Minibinder edits against a Gloeothece citriformis protein

The target was the Type I restriction enzyme R protein N-terminal domain-containing protein from Gloeothece citriformis.

Target sequence: MSSSNSMIFKSFMNNFWDIVVLDQEYKPVLVVEVKRRFNVSPLSAAQFRHNLFANQMMTKASFFLLAFPDKFYLWTQGEAQLENYQPDFIIDARPILKPYFEKAGVSPEQITPVSLELLIGVWLESIIESQKPCEEIEINQQWVIESGLYDAIAKGHLVYEAAA

Starting binder sequence: DELEALEEVAEELEAALEEFLEFLEEEDDDEDEDDDVNVVQFARPLYRLRYASSSSGSASGRGVRSIRSFFRKVRRRRLARRRRRRP

All structures and binding effects were computed, not measured.

1. N38Q lengthened an amide side chain in the binder's second helix that had only grazed target S115. Predicted binding got better, and the edit was kept. Q38 lay against target I111, T112 and S115, hydrogen bonding to T112 and S115 and to the backbone of Q110 and T112. The extra methylene probably brought the amide within reach of this loop.

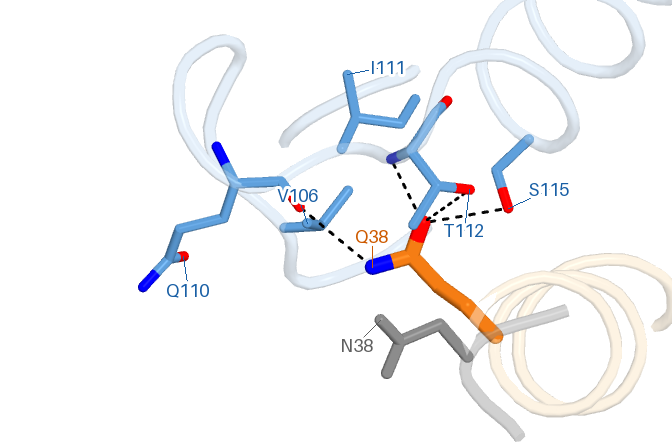
N38Q near target Q110, I111, T112 and S115, with the old side chain in gray, the new one in orange and target residues in blue. The close-ups each come from a single predicted structure, whose polar contacts are dashed; the text goes by what most predictions agree on, which may be fewer bonds.

2. Y51R replaced a second-helix tyrosine that had no lasting contact with the target. The computed effect on binding was about neutral, and the edit was not kept. R51 found no steady partner either, which suggested that this position contributed little to the interface.

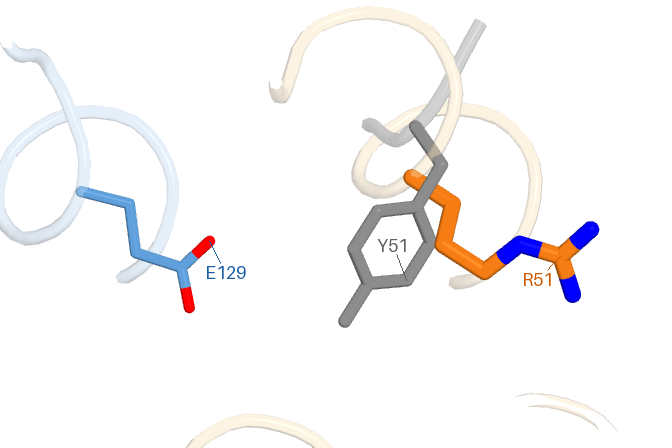
Y51R, shown with target E129.

3. R81T removed a charge from the binder's third helix, where the arginine had made no persistent target contact. Binding was expected to be weaker, so R81 stayed. T81 also lacked a partner, while binder V39 lost its backbone hydrogen bond to target S115 and binder K73 lost its packing against target Y160. No direct contact explained these changes.

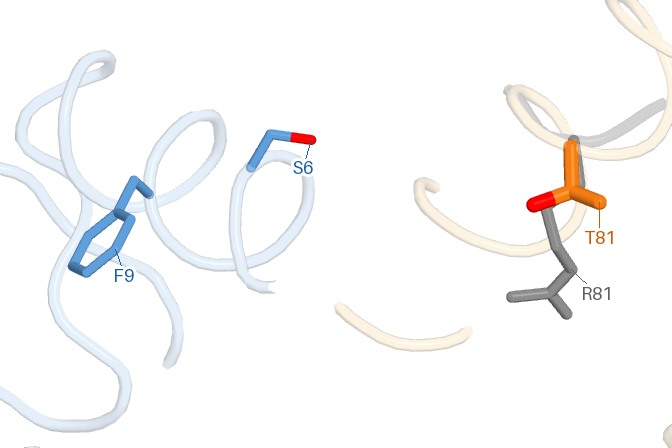
R81T, shown with target S6 and F9.

4. Q38P/R81W replaced the glutamine engaging target Q110, I111, T112 and S115, along with the unpartnered arginine. Introduced into the best design so far, the pair produced a large loss in predicted binding and was dropped. The binder could not be placed reliably. Proline lacks glutamine's hydrogen-bonding side chain and tends to disrupt helices, a plausible cause, though R81W may have contributed.

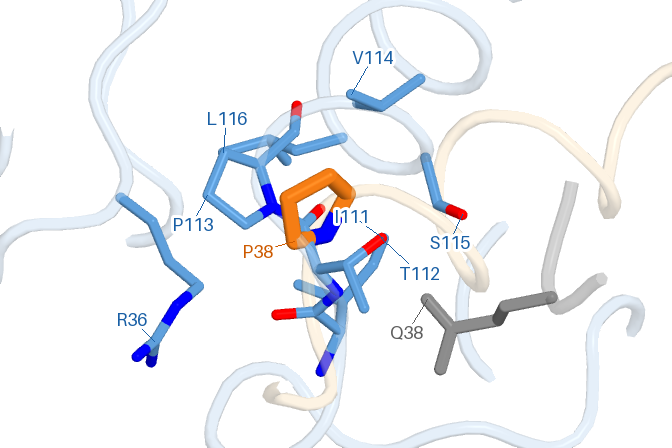
Q38P overlaid on the earlier design's pose, with target I111, T112, P113, V114 and S115.

5. F42Q/L46M changed two hydrophobic residues of the second helix. F42 had rested on target A104, V106 and S115, and L46 on target Y100, A104, L118, L119 and V122. Modelled binding got much worse, and neither edit was kept. No dependable complex emerged. Burying a polar amide in this largely nonpolar patch was probably costly, but its effect could not be separated from that of the more flexible methionine.

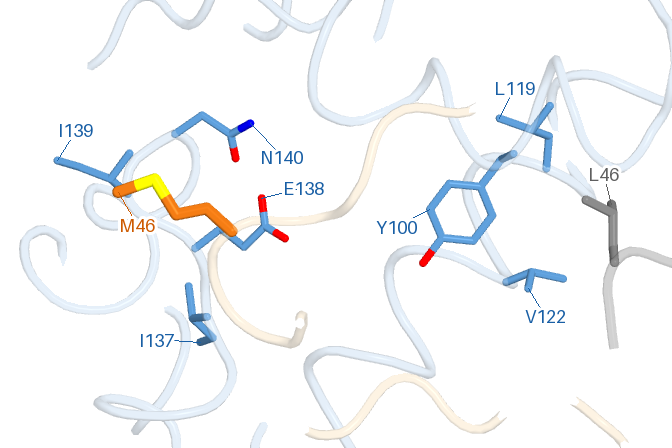
L46M overlaid on the earlier design's pose, with target Y100, L119 and V122.

6. F70S put serine in place of a third-helix ring that had sat against target V114, L118 and Y160. The predicted effect on binding was strongly unfavorable, and F70 stayed. The binder's position became uncertain. As a lone edit, this marked position 70 as a likely anchor, with serine apparently too small and polar to cover the surface beneath it.

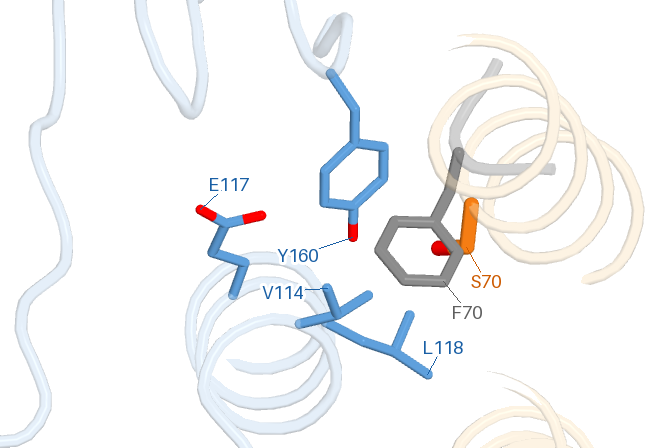
F70S beside target V114, E117, L118 and Y160.

7. F70M exchanged the same ring, on target V114, L118 and Y160, for a flexible thioether. Binding was expected to be about as strong as before, and the edit was not adopted. M70 retained those partners and also touched target E117. Hydrophobic bulk therefore seemed to matter more here than aromaticity itself.

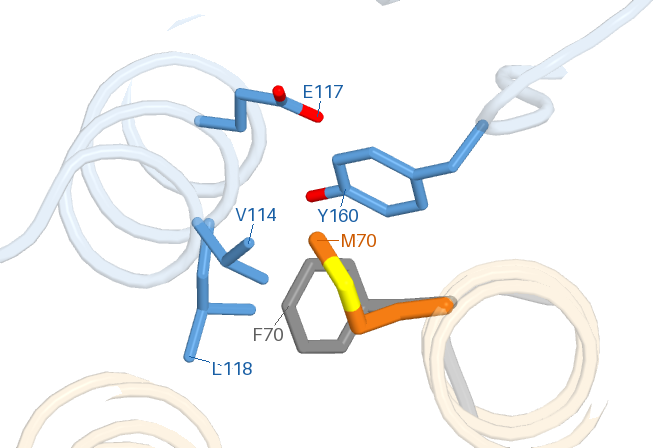
F70M beside target V114, E117, L118 and Y160.

8. V39I/A80R enlarged two binder residues. V39 had packed against target V114 and S115, with a backbone hydrogen bond to the latter, while A80 had no regular contact. Together the edits produced essentially no net change in predicted binding and were set aside. I39 only brushed the valine's partners, whereas R80 formed a salt bridge with target E161. The two changes may have offset each other.

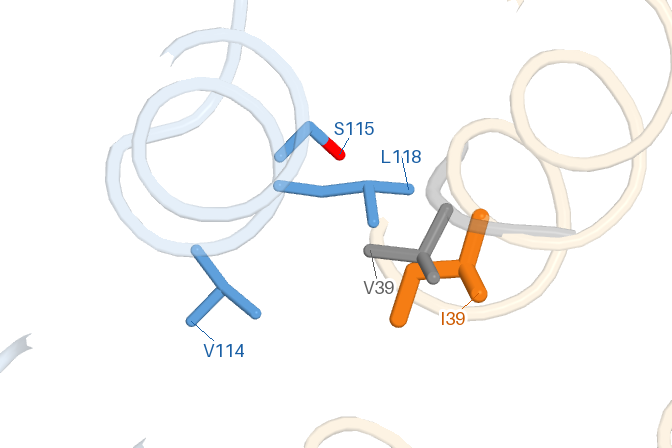
V39I beside target V114, S115 and L118.

9. S60Y/S69W replaced two third-helix serines with aromatic residues. S60 had skimmed target E129, and S69 had hydrogen bonded to the backbone of target Y160. Predicted binding got far worse, and the pair was discarded. There was no trustworthy arrangement from which to read contacts. Either ring might have crowded a site that had accommodated serine.

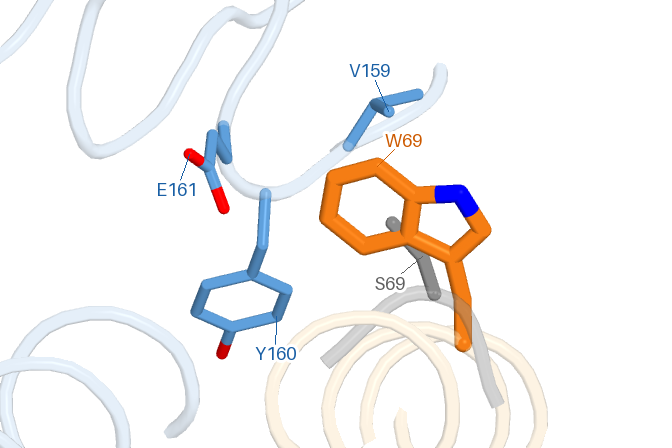
S69W overlaid on the earlier design's pose, with target V159, Y160 and E161.

10. Q38H/R76E altered the glutamine contacting target Q110, I111, T112 and S115, and an arginine that had touched target F16 and formed a salt bridge with target E161. The computed effect on binding was highly unfavorable, and both edits were dropped. The complex could not be modelled with confidence. E76 may have been repelled by target E161, and histidine may not have matched glutamine's hydrogen bonds, but neither was tested alone.

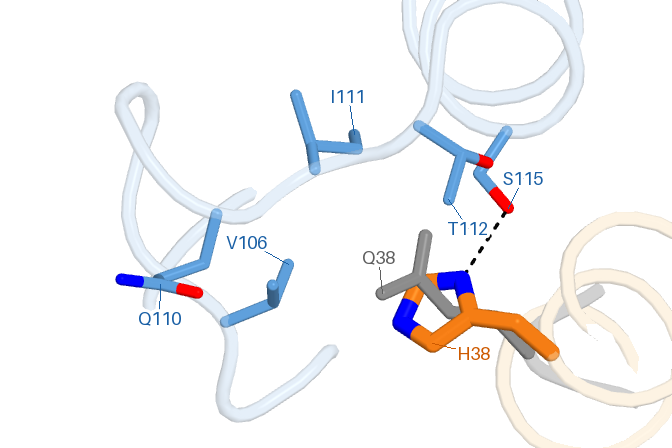
Q38H beside target Q110, I111, T112 and S115.

11. V39L/P45E replaced the valine on target V114 and S115 and a second-helix proline lying against target K103. Binding was expected to be stronger, and both edits joined Q38 in the best design so far. L39 kept the valine's packing partners, and E45 formed a salt bridge with target K103, although binder Q38 lost its bonds to the target backbone. The charge pair, a helix relieved of proline or leucine's shape could each have helped.

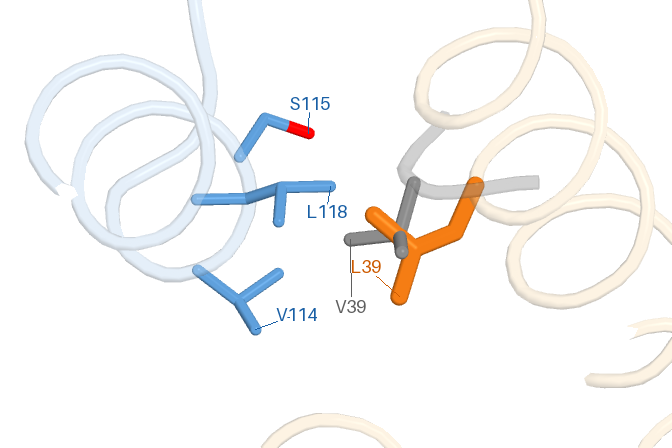
V39L beside target V114, S115 and L118.

12. S58D/F70Q changed a serine in faint contact with target E129 and Q131, and the ring on target V114, L118 and Y160. Added to the best design so far, the pair caused a large drop in predicted binding and was rejected. No reliable placement was found. As with F70S, a polar residue probably suited the hydrophobic site poorly, though D58 might also have been repelled by target E129.

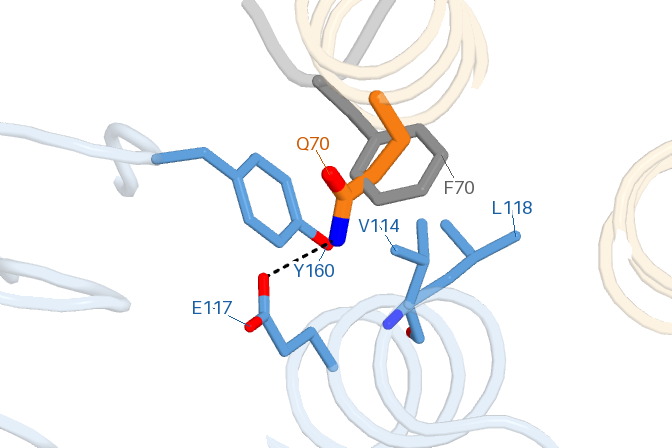
F70Q beside target V114, E117, L118 and Y160.

13. Q41V/G63R replaced a glutamine without steady target contacts and a glycine that had just reached target E125. Modelled binding got worse, and neither edit was retained. V41 made no lasting contact. R63 formed a salt bridge with target E129, but binder R62 lost a hydrogen bond to the backbone of target G156, and binder L49 came away from target P99. The added arginine may have disturbed its neighbor, or valine may have weakened the helix.

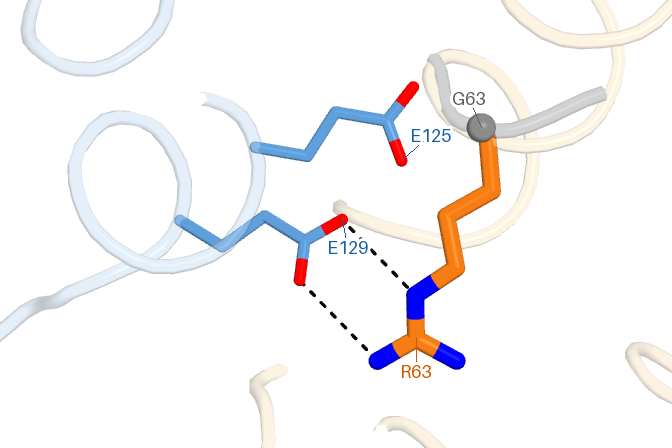
G63R beside target E125 and E129.

14. S69N/F70Y changed the serine bonded to the backbone of target Y160 and the adjacent ring on target V114, L118 and Y160. The predicted effect on binding was favorable, and both edits were carried forward. Y70 packed against target V114, E117, L118 and Y160 and hydrogen bonded to the V114 backbone. N69 only grazed target Y160, and binder E45 lost its salt bridge. Tyrosine plausibly helped by adding a polar bond while preserving the ring, though this trial did not separate the edits.

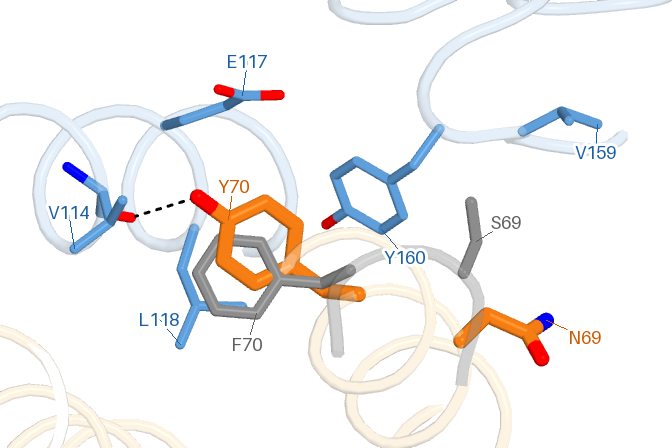
S69N/F70Y beside target V114, E117, L118, V159 and Y160.

15. F42I/Y70F replaced the ring spanning target A104, V106, I111, S115 and L119, and removed the hydroxyl bonded to target V114. Binding was expected to be weaker, and the pair was not kept. I42 no longer reached target S115 or L119, while F70 kept its packing without the hydrogen bond. Either loss could have accounted for the result.

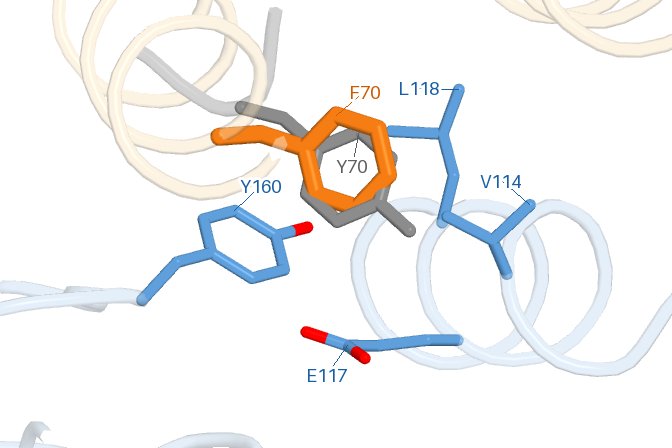
Y70F beside target V114, E117, L118 and Y160.

16. L46Y/Y70F enlarged the leucine nestled among target Y100, L118, L119 and V122, and again removed the hydroxyl bonded to target V114. In the best design so far, these edits produced a large loss in computed binding and were discarded. The binding arrangement was left uncertain. Since phenylalanine at 70 had been tolerated in earlier designs, the likelier cause was a tyrosine too bulky or polar for position 46.

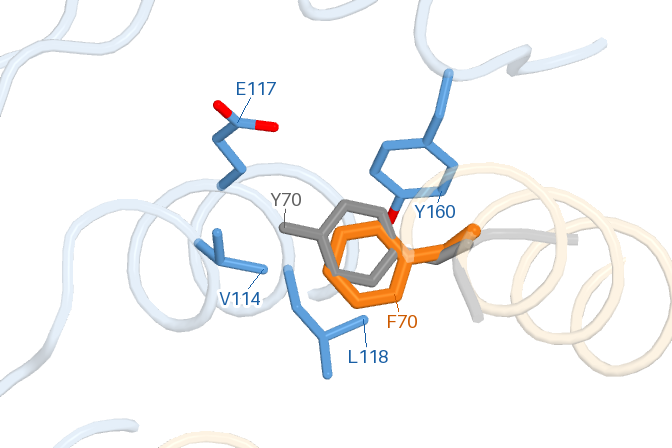
Y70F, shown with target V114, E117, L118 and Y160.

17. F42I/N69S replaced the ring on target A104, V106, I111, S115 and L119, and restored serine where asparagine had lightly touched target Y160. Predicted binding got much worse, and neither edit was kept. I42 again fell short of target S115 and L119, binder L46 lost contact with target L118, and S69 did not regain its earlier hydrogen bond. Thinner hydrophobic packing was a likely contributor, but the contacts did not explain why the loss exceeded that in trial 15.

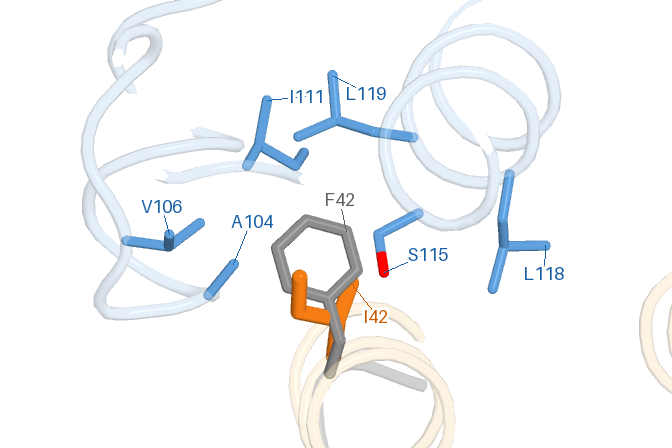
F42I beside target A104, V106, I111, S115 and L119.

18. Y70F alone removed the hydroxyl bonded to the backbone of target V114. The computed effect on binding was unfavorable, so Y70 stayed. F70 still lay against target V114, E117, L118 and Y160, and binder E45 and N69 picked up polar contacts with target K103 and Y160, respectively. These apparently did not compensate, supporting the inference that the tyrosine's hydrogen bond contributed in its own right.

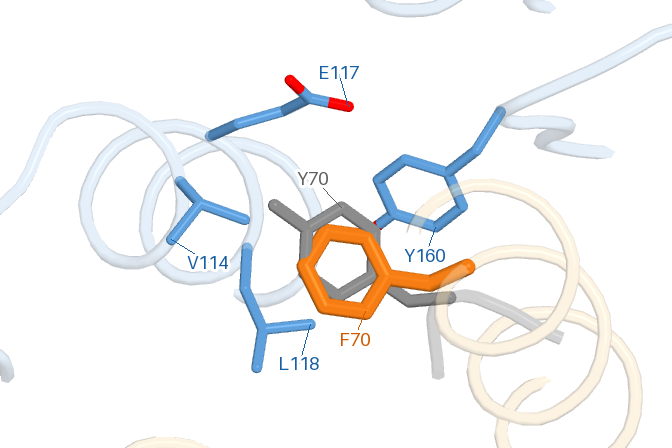
Y70F near target V114, E117, L118 and Y160.

The best design overall came from trial 14 and carried N38Q/V39L/P45E/S69N/F70Y. Its interface was modelled with confidence, and its predicted binding was far better than that of the starting design.

Final binder sequence: DELEALEEVAEELEAALEEFLEFLEEEDDDEDEDDDVQLVQFARELYRLRYASSSSGSASGRGVRSIRNYFRKVRRRRLARRRRRRP

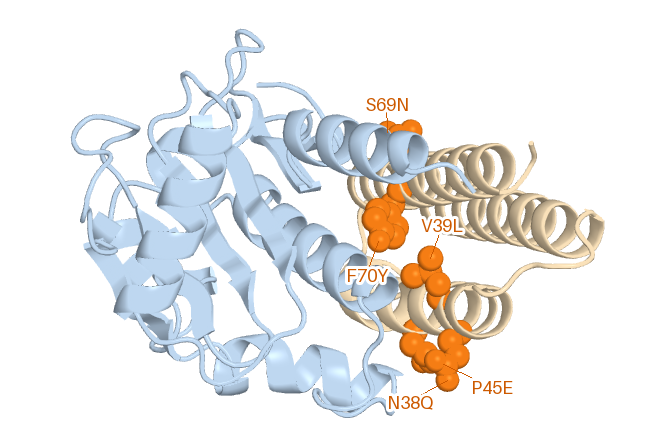
The whole final complex, with the target in pale blue, the binder in pale orange and side chains that differ from the start as orange spheres.

The predictions favored a binder whose second and third helices covered the target's hydrophobic surface around Y100, A104, V114, L118, L119 and V122. Binder position 70 needed a large, mostly nonpolar side chain: methionine roughly matched phenylalanine, and tyrosine did best, probably by bonding to the backbone of target V114. Phenylalanine at binder position 42 and leucine at 46 were also preferred, although both were only changed alongside other edits.

Around this core, the predictions favored glutamine at binder position 38, within reach of the target loop at T112, and binder L39 and E45 as a pair. Positive binder residues met acidic target ones, with R50 and R62 at E129, K73 at E117 and R76 at E161, though extra salt bridges did not reliably help.

The clearest things to avoid were a small polar residue at binder position 70 and, for unexplained reasons, threonine at 81. Paired edits also cautioned against proline or histidine at 38, glutamine or isoleucine at 42, methionine or tyrosine at 46, large rings at 60 and 69, glutamine at 70 and a negative charge at 76.